A nanobody against a sigma factor 70 region 4 domain

The surface covered by this nanobody was mostly helical: two stretches of helix, a short loop and a little neighbouring strand. It belongs to an RNA polymerase sigma factor 70 region 4 type 2 domain-containing protein from Bacillota.

Target sequence: MVKGVRKQDFWVYDTYPCSKFSISVESIKVIIENEILYQALDMLSGKRLEIILLSYFVELTDKEIGKIMSIPKSSVQYNRNVALQQMRKMMEEYTKE

Starting nanobody: QVQLQESGGGLVMTGGSLRLSCAVSGRTDSNYAMAWFRQAPGKEREFVSGMNGAGDRTYSADSVKDRFTISRDKTKNTVYLQMNSLKPEDTAVYYCAAGYGAPRFLDRPGYRRTYWGQGTQVTVSS

Folding the sequences together gives this model.
């Protein structure tokens, strides 16, 4: 979904308006157009958010991320996995009840 | 499950300060976002201030930015809203909310469980 489309064009198709959400940590800024994804990212700590953005939006390896953040590769792997688990849990609960 | 109890509301003069408290009890999850919403008579409920699930980012509505500060005491499971430089337009019932998701969206219908307190009245007189 691309920013710039009128809100009325998207009301027909779900219960929430389409909008752009900016999320940033350190020097990384990403525009998220999916409200559910934005909410999942926002719940993460800054350290884990940075790892997720670097891994999946910048597409760096865990080794490269470790160098940028001055932490061991194993710490990057651990925090990335925990972050993904937290995001999955939130996104699954978003549609329950 | 989770129960929220607001306190600290009352009557205050324009320019005054109040601190609202929201005690959280029951099954607590450190990943819950926390937020304050308010509703004045005849108006829609609106977001005031909130904190993400991790507790390291806060958000405030433009109308209260720089006057209201949200904080949390983890040892007491209590969230606070410090309200300074109060104006008559801040008069409303203030509600504490908790749930998964981003704080400003906790009042969205249908998709997830959001827990609400009973509300506390804040009245700002001239």
């Amino acid at each position: 979904m691309v920013k710039g489309v009128r809100k009325q064009d998207f009301w027909v198709y779900d219960t929430y308006p389409c909008s752009k959400f900016s999320i940033s940590v350190e020097s990384i800024k990403v525009i998220i157009e999916n409200e559910i994804l934005y909410q999942a990212l926002d719940m993460l700590s800054g350290k884990r958010l940075e790892i997720i953005l670097l891994s999946y939006f910048v597409e760096l390896t865990d080794k490269e991320i470790g160098k940028i953040m001055s932490i061991p590769k194993s710490s990057v792997q651990y925090n990335r996995n925990v972050a993904l688990q937290q995001m999955r849990k939130m996104m699954e609960e978003y549609t329950k009840e | 499950q989770v129960q929220l109890q607001e306190s600290g509301g009352g009557l205050v003069m324009t320019g005054g300060s109040l601190r609202l408290s929201c005690a959280v009890s029951g099954r607590t999850d450190s990943n819950y976002a926390m937020a304050w919403f308010r509703q004045a008579p005849g108006k829609e409920r609106e977001f005031v201030s909130g904190m993400n699930g991790a507790g390291d980012r806060t958000y405030s509505a433009d109308s209260v930015k720089d006057r209201f500060t949200i904080s949390r005491d983890k040892t007491k499971n209590t969230v606070y809203l410090q309200m300074n430089s109060l104006k008559p337009e801040d008069t409303a019932v203030y509600y504490c909310a908790a749930g998964y998701g981003a704080p400003r969206f906790l009042d969205r219908p249908g998709y997830r469980r959001t827990y609400w307190g009973q509300g506390t009245q804040v009245t700002v007189s001239s």

All structures and binding effects here were computed, and none was measured. Residues are numbered sequentially along each chain, not by an antibody convention. Each mutant carried substitutions in the binder and was compared with the working design, the best one up to that point.

1. The binder bearing D29→A + G101→F was predicted to stick far worse than the starting design. In CDR1, D29 had made no lasting contact, while G101 in CDR3 had grazed target Q39 and M90. The mutant could not be placed reliably on the target. A phenyl ring may have crowded the space beside the glycine, but the two substitutions were not separated.

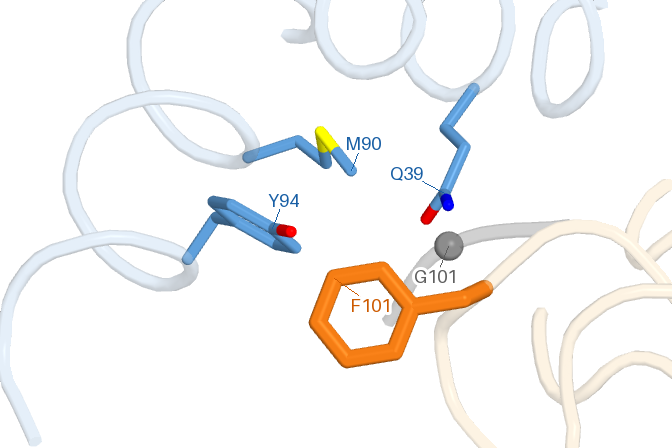
G101→F near target Q39, M90 and Y94, with the old side chain gray, the new one orange and target residues blue. Here and below, any dashes link polar atoms that lie close in one sampled model; the description keeps to bonds found in a majority of the models.

2. With A54→L in the binder, predicted affinity fell sharply. This CDR2 alanine had rested on target S45 and formed a backbone hydrogen bond with target M43. No dependable binding arrangement emerged with leucine. Backbones that bond must sit close together, so there was probably little room for a longer side chain.

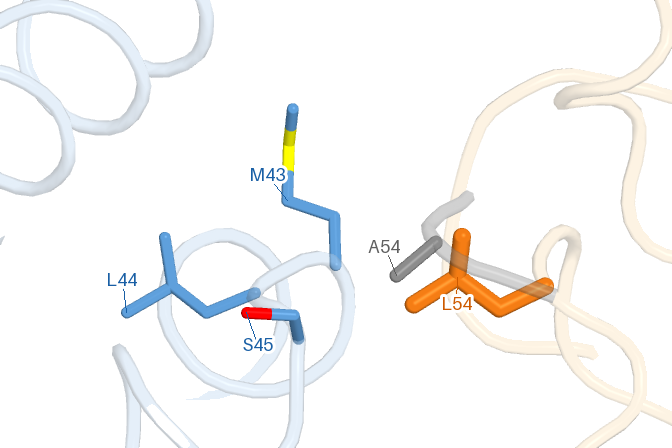
A54→L beside target M43, L44 and S45.

3. Y111→G was tried, and binding rose, according to the model. The CDR3 tyrosine had lain against target Y16 and Y94, whereas glycine only brushed target E93, Y94, K96 and E97. Binder R112 also lost its hydrogen bond to target Q39. These thinner contacts do not explain the gain, though glycine may have let the loop settle more comfortably. This became the working design.

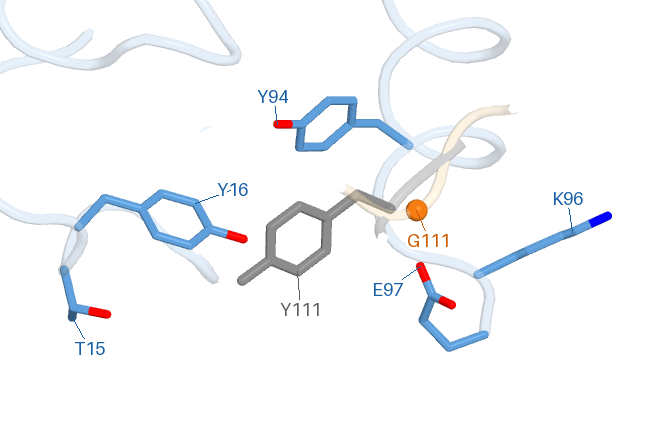
Y111→G among target T15, Y16, Y94, K96 and E97.

4. For G110→N, the computed outcome was essentially flat for binding. Both residues merely skimmed target Y94 from CDR3. Binder R112 recovered its hydrogen bond to target Q39, a reminder that an added bond need not bring a net benefit. The working design kept its glycine.

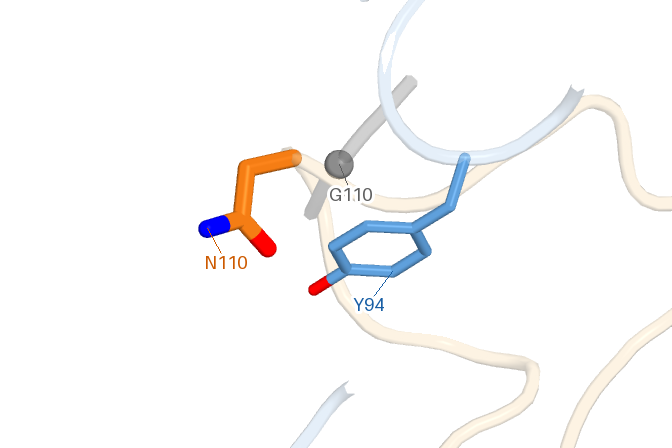
G110→N next to target Y94.

5. The mutant bearing Y59→W was expected to hold the target far more weakly than the working design. The CDR2 tyrosine had leaned on target D42 and hydrogen-bonded to it. Tryptophan left the binder's placement uncertain, perhaps because its broader ring fitted poorly beside that aspartate.

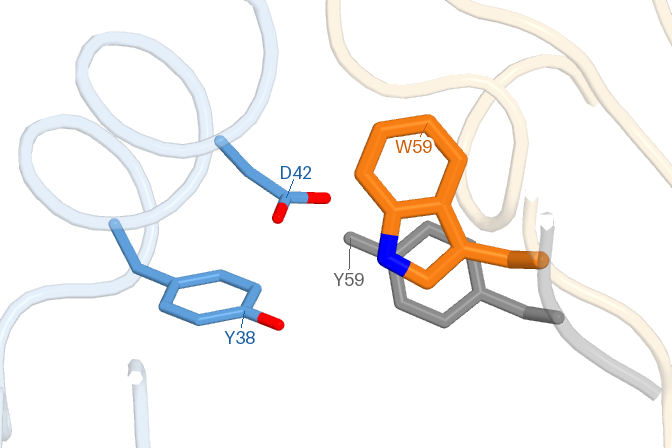
Y59→W near target Y38 and D42.

6. When A102→V went into CDR3, modelled affinity dropped steeply. Valine kept alanine's packing against target Y38, Q39 and D42 and its backbone hydrogen bond to Q39. However, binder N52 and Y59 stopped packing against target D42, and binder F105 against target Y38. New links from binder D29 and N31 to target K89 and Q86, respectively, did not compensate. The branched side chain seems to have wedged its neighbours away from the helix.

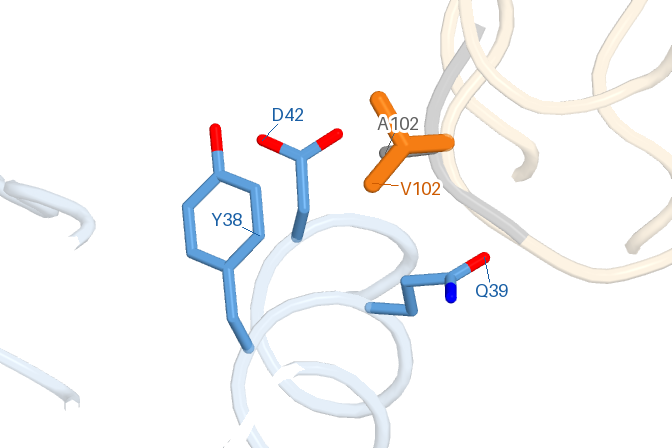
A102→V against target Y38, Q39 and D42.

7. A54→M + Y59→H + R108→Y was tested, and predicted binding plunged. Besides altering the CDR2 contacts with target D42, M43 and S45, this removed the CDR3 arginine that formed a salt bridge with target E35. No convincing complex resulted. Crowding at position 54 would agree with mutant 2, but any of the substitutions could have contributed.

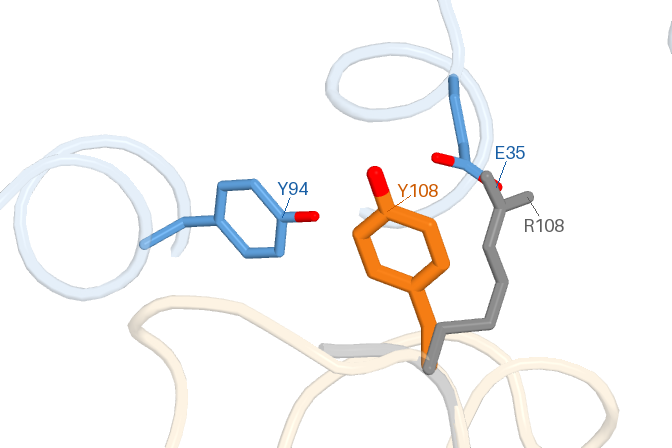
R108→Y with target E35 and Y94, the mutant laid onto the earlier design's pose.

8. Computed against the working design, G110→N + R112→P came out positive for binding. N110 still only grazed target Y94. Where arginine had packed against Y94, proline lay against both target E93 and Y94, and binder R57 gained a salt bridge with target D42. Since G110→N alone had been neutral, the proline probably made the difference, perhaps by stiffening CDR3 and offering a compact nonpolar ring. Both substitutions were carried forward.

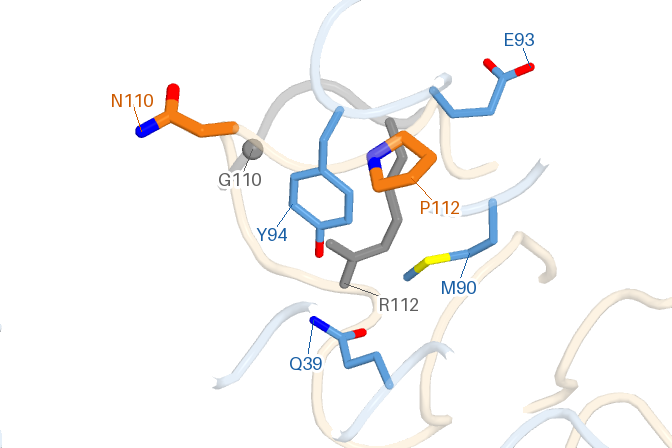
R112→P and G110→N near target Q39, M90, E93 and Y94.

9. The binder bearing N31→D + Y59→N + A102→S was predicted to stick better than the working design. Serine gave up alanine's contact with target Y38 and backbone bond to Q39, but still packed against Q39 and D42 and now hydrogen-bonded to D42. Neither D31, where asparagine had brushed target Q86, nor N59 made steady contact.

Elsewhere, binder Y100 gained packing against target M43 and a hydrogen bond to the Q86 backbone, and binder R57 settled against target G46. Binder N52 let go of target D42, and binder A54 lost its backbone bond to target M43. Serine's small hydroxyl may have replaced tyrosine 59 as a partner for D42, although no substitution was tested alone. All three entered the working design.

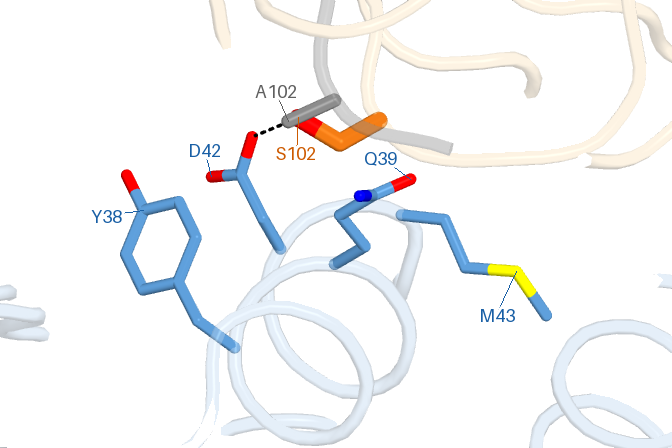
A102→S beside target Y38, Q39, D42 and M43.

10. With Y100→S in place, predicted affinity fell. The CDR3 tyrosine had spread across target M43, K89 and M90 and reached the Q86 backbone with a hydrogen bond. Serine barely reached M90. It retained a hydroxyl, but apparently lacked the length and ring surface to cover this largely nonpolar patch.

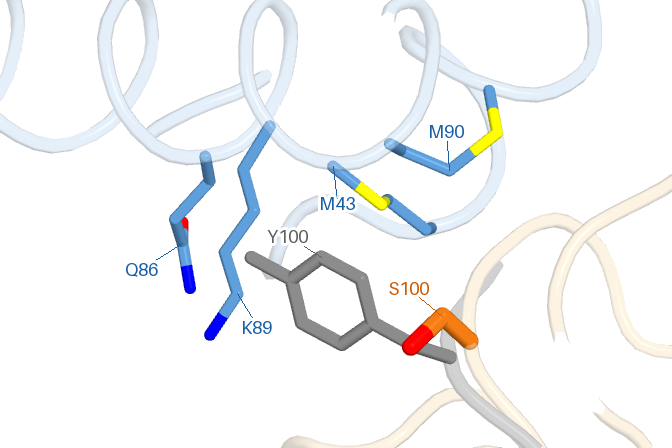
Y100→S among target M43, Q86, K89 and M90.

11. R57→I + Y100→L + S102→E was tried, and modelled binding dropped heavily, with no trustworthy placement. Binder R57 had bonded to the backbone of target D42 and L44 and paired with the charge of D42, which an isoleucine side chain cannot do. Leucine removed the ring at position 100, and glutamate would have brought a like charge near D42. Each was a plausible cause.

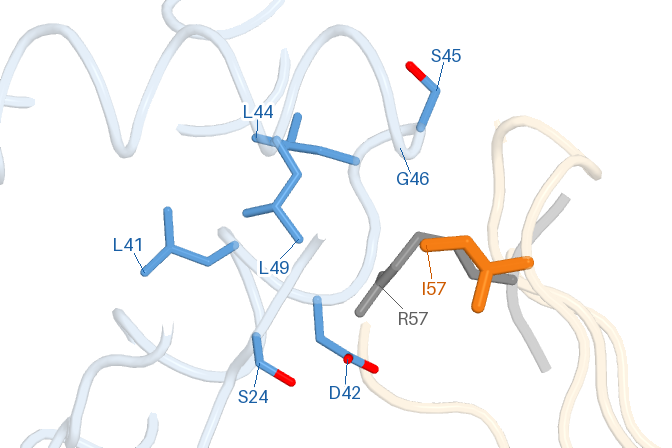
R57→I near target L41, D42, L44, S45 and G46.

12. For R57→W + G111→I, the computed outcome was strongly negative for binding, and the complex was poorly defined. Tryptophan could not supply arginine's positive charge to target D42. Isoleucine also added bulk where glycine had skimmed target E93 and Y94, so the loss could not be assigned to position 57 alone.

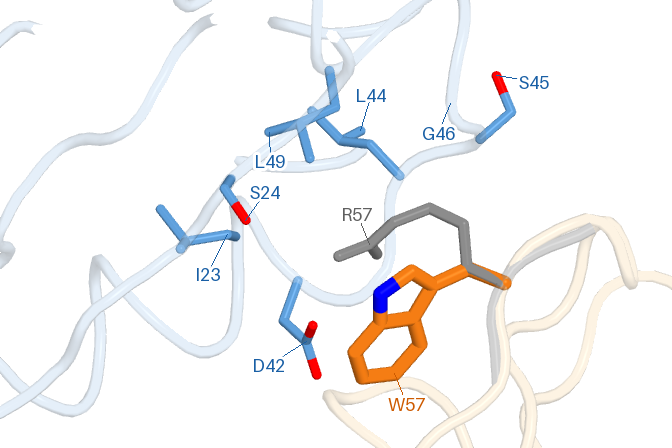
R57→W near target D42, L44, S45 and G46, the mutant laid onto the earlier design's pose.

13. The mutant bearing G101→R + F105→H + G111→A was expected to bind far worse than the working design. In CDR3, F105 had nestled against target F21, E35, Y38 and Q39, while G101 lightly touched target Q39, M43 and M90. No reliable arrangement was found. A more polar ring may have suited the aromatic patch poorly, or replacing the glycines may have strained the loop.

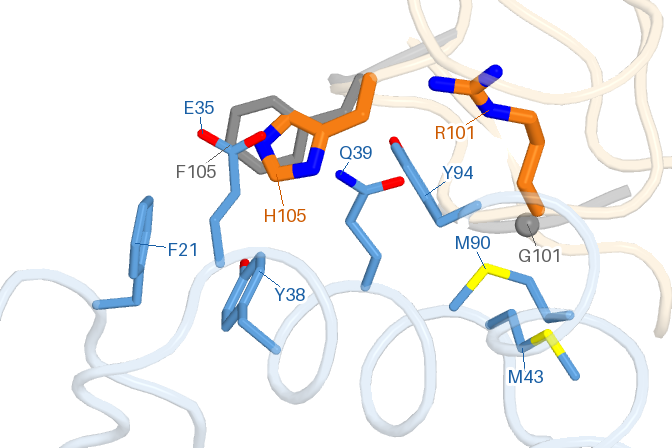
F105→H and G101→R near target F21, E35, Y38, Q39, M43 and M90, the mutant laid onto the earlier design's pose.

14. When N110→M was introduced, predicted affinity fell a long way. Asparagine had only brushed target E93 and Y94, whereas methionine packed against Y94. The contacts do not explain the loss, and closer packing was no guarantee of a better design.

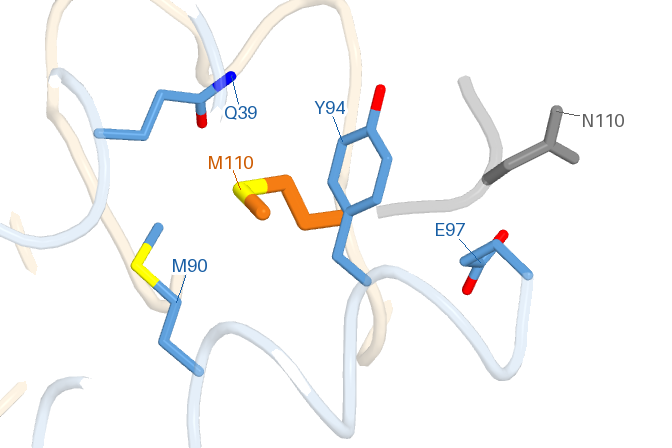
N110→M near target Q39, M90, Y94 and E97, the old binder laid onto the new pose.

15. Y100→L + S102→R was tested, and binding dropped sharply in the model, leaving no credible complex. Arginine might seem a natural partner for target D42, but it is much larger than serine, and even valine had been poorly tolerated here. Leucine meanwhile lacked tyrosine's ring and hydroxyl for the patch around target M43 and Q86. Their effects were not separated.

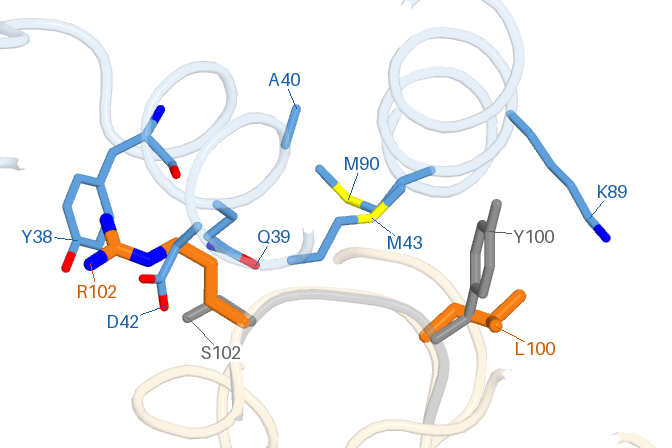
S102→R and Y100→L near target Q39, D42, M43, K89 and M90, the mutant laid onto the earlier design's pose.

16. Computed against the working design, N52→Y + R104→K + G111→S was deeply unfavourable for binding. In CDR2, N52 had hydrogen-bonded to the backbone of target L44, while R104 and G111 lay at the fringes, by target Y38 and Y94 respectively. The mutant found no settled position. Tyrosine may have been too bulky beside the target's loop, though the other substitutions could share the blame.

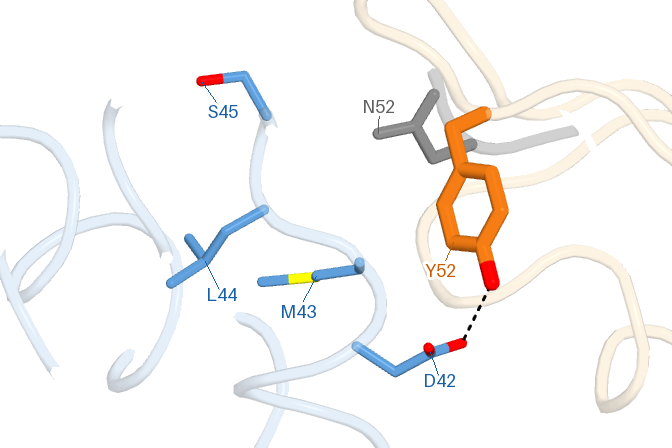
N52→Y beside target D42, M43, L44 and S45.

17. The binder bearing Y100→R + S102→A + G111→L was predicted to stick far worse, and its placement was unreliable. Alanine gave up serine's bond to target D42, but had served in earlier working designs. That cast more suspicion on the positive arginine near target K89 and on the replacement of glycine 111, without proving either responsible.

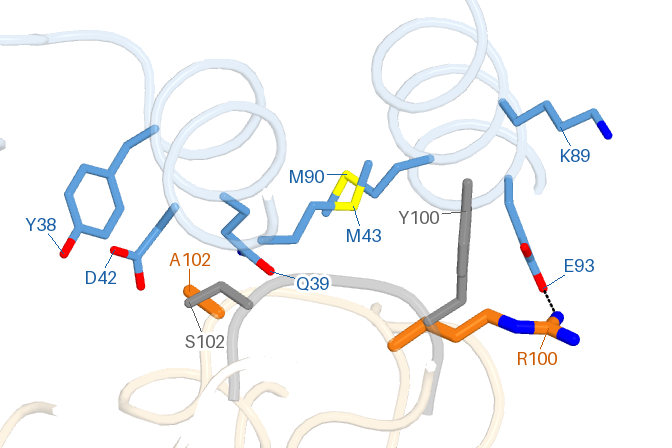
S102→A and Y100→R near target Q39, D42, M43, K89 and M90.

18. With D56→N + F105→N in the binder, modelled affinity fell steeply. In CDR2, D56 had rested on target S45 and bonded to the G46 backbone. Asparagine there kept the shape but lost the charge, while at position 105 it removed the ring lying against target F21 and Y38. No dependable structure showed which mattered more.

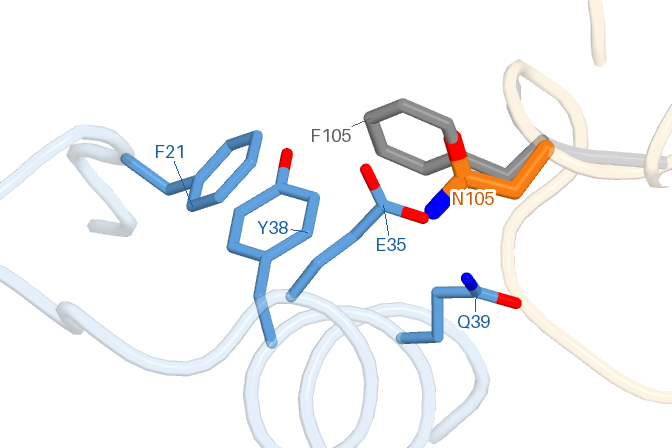
F105→N with target F21, E35, Y38 and Q39, the mutant laid onto the earlier design's pose.

19. R57→H + Y100→K + F105→Y was tried, and predicted binding dropped far, with no well-defined complex. Histidine is shorter than arginine and mostly uncharged, making it a doubtful partner for target D42. Lysine removed the ring over target M43 and M90, and tyrosine added a hydroxyl near target F21. Several main contacts changed at once, so none could be singled out.

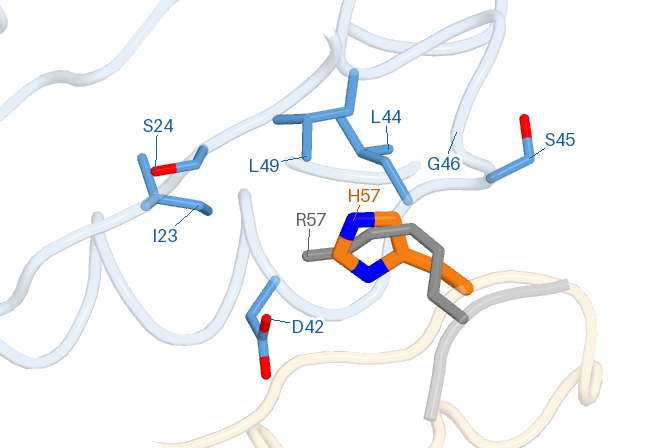
R57→H near target D42, L44, S45, G46 and L49.

The best design overall was mutant 9, carrying N31→D + Y59→N + A102→S + G110→N + Y111→G + R112→P. It was predicted to bind far better than the starting nanobody, with moderate confidence in the modelled interface.

Final sequence: QVQLQESGGGLVMTGGSLRLSCAVSGRTDSDYAMAWFRQAPGKEREFVSGMNGAGDRTNSADSVKDRFTISRDKTKNTVYLQMNSLKPEDTAVYYCAAGYGSPRFLDRPNGPRTYWGQGTQVTVSS

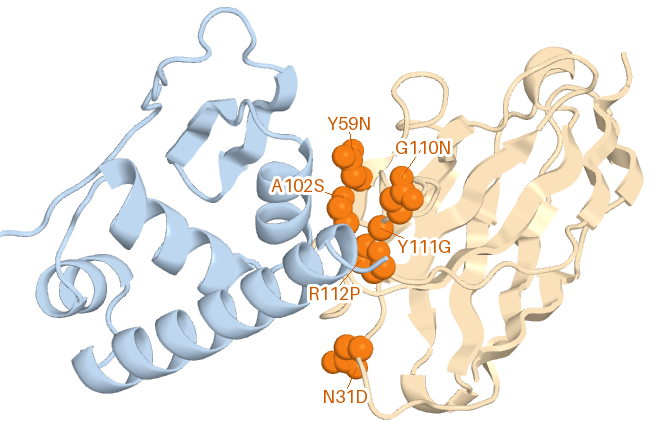
The final complex, with the target pale blue, the binder pale orange and side chains that differ from the start shown as orange spheres.

For this target, the predictions favor polar partners around D42 and the adjoining loop. Binder R57 supplied a positive charge and backbone hydrogen bonds, S102 offered a small hydroxyl, and N52 and D56 bonded to the loop's backbone. On either side they favor aromatic rings: binder Y100 over target M43, K89 and M90, and binder F105 against target F21 and Y38. Binder R108 paired with target E35, and a compact P112, preceded by G111, lay against target M90, E93 and Y94. The evidence for Y100 was direct, whereas N52, D56, R57, F105 and R108 were only ever changed alongside other residues.

The predictions argue against bulk at binder positions 54 and 102, tryptophan at 59, methionine at 110 and shrinking Y100 to serine. Replacing G101 or G111 also looked risky, though only in combinations. Above all, they favor keeping side chains small where the two proteins come closest.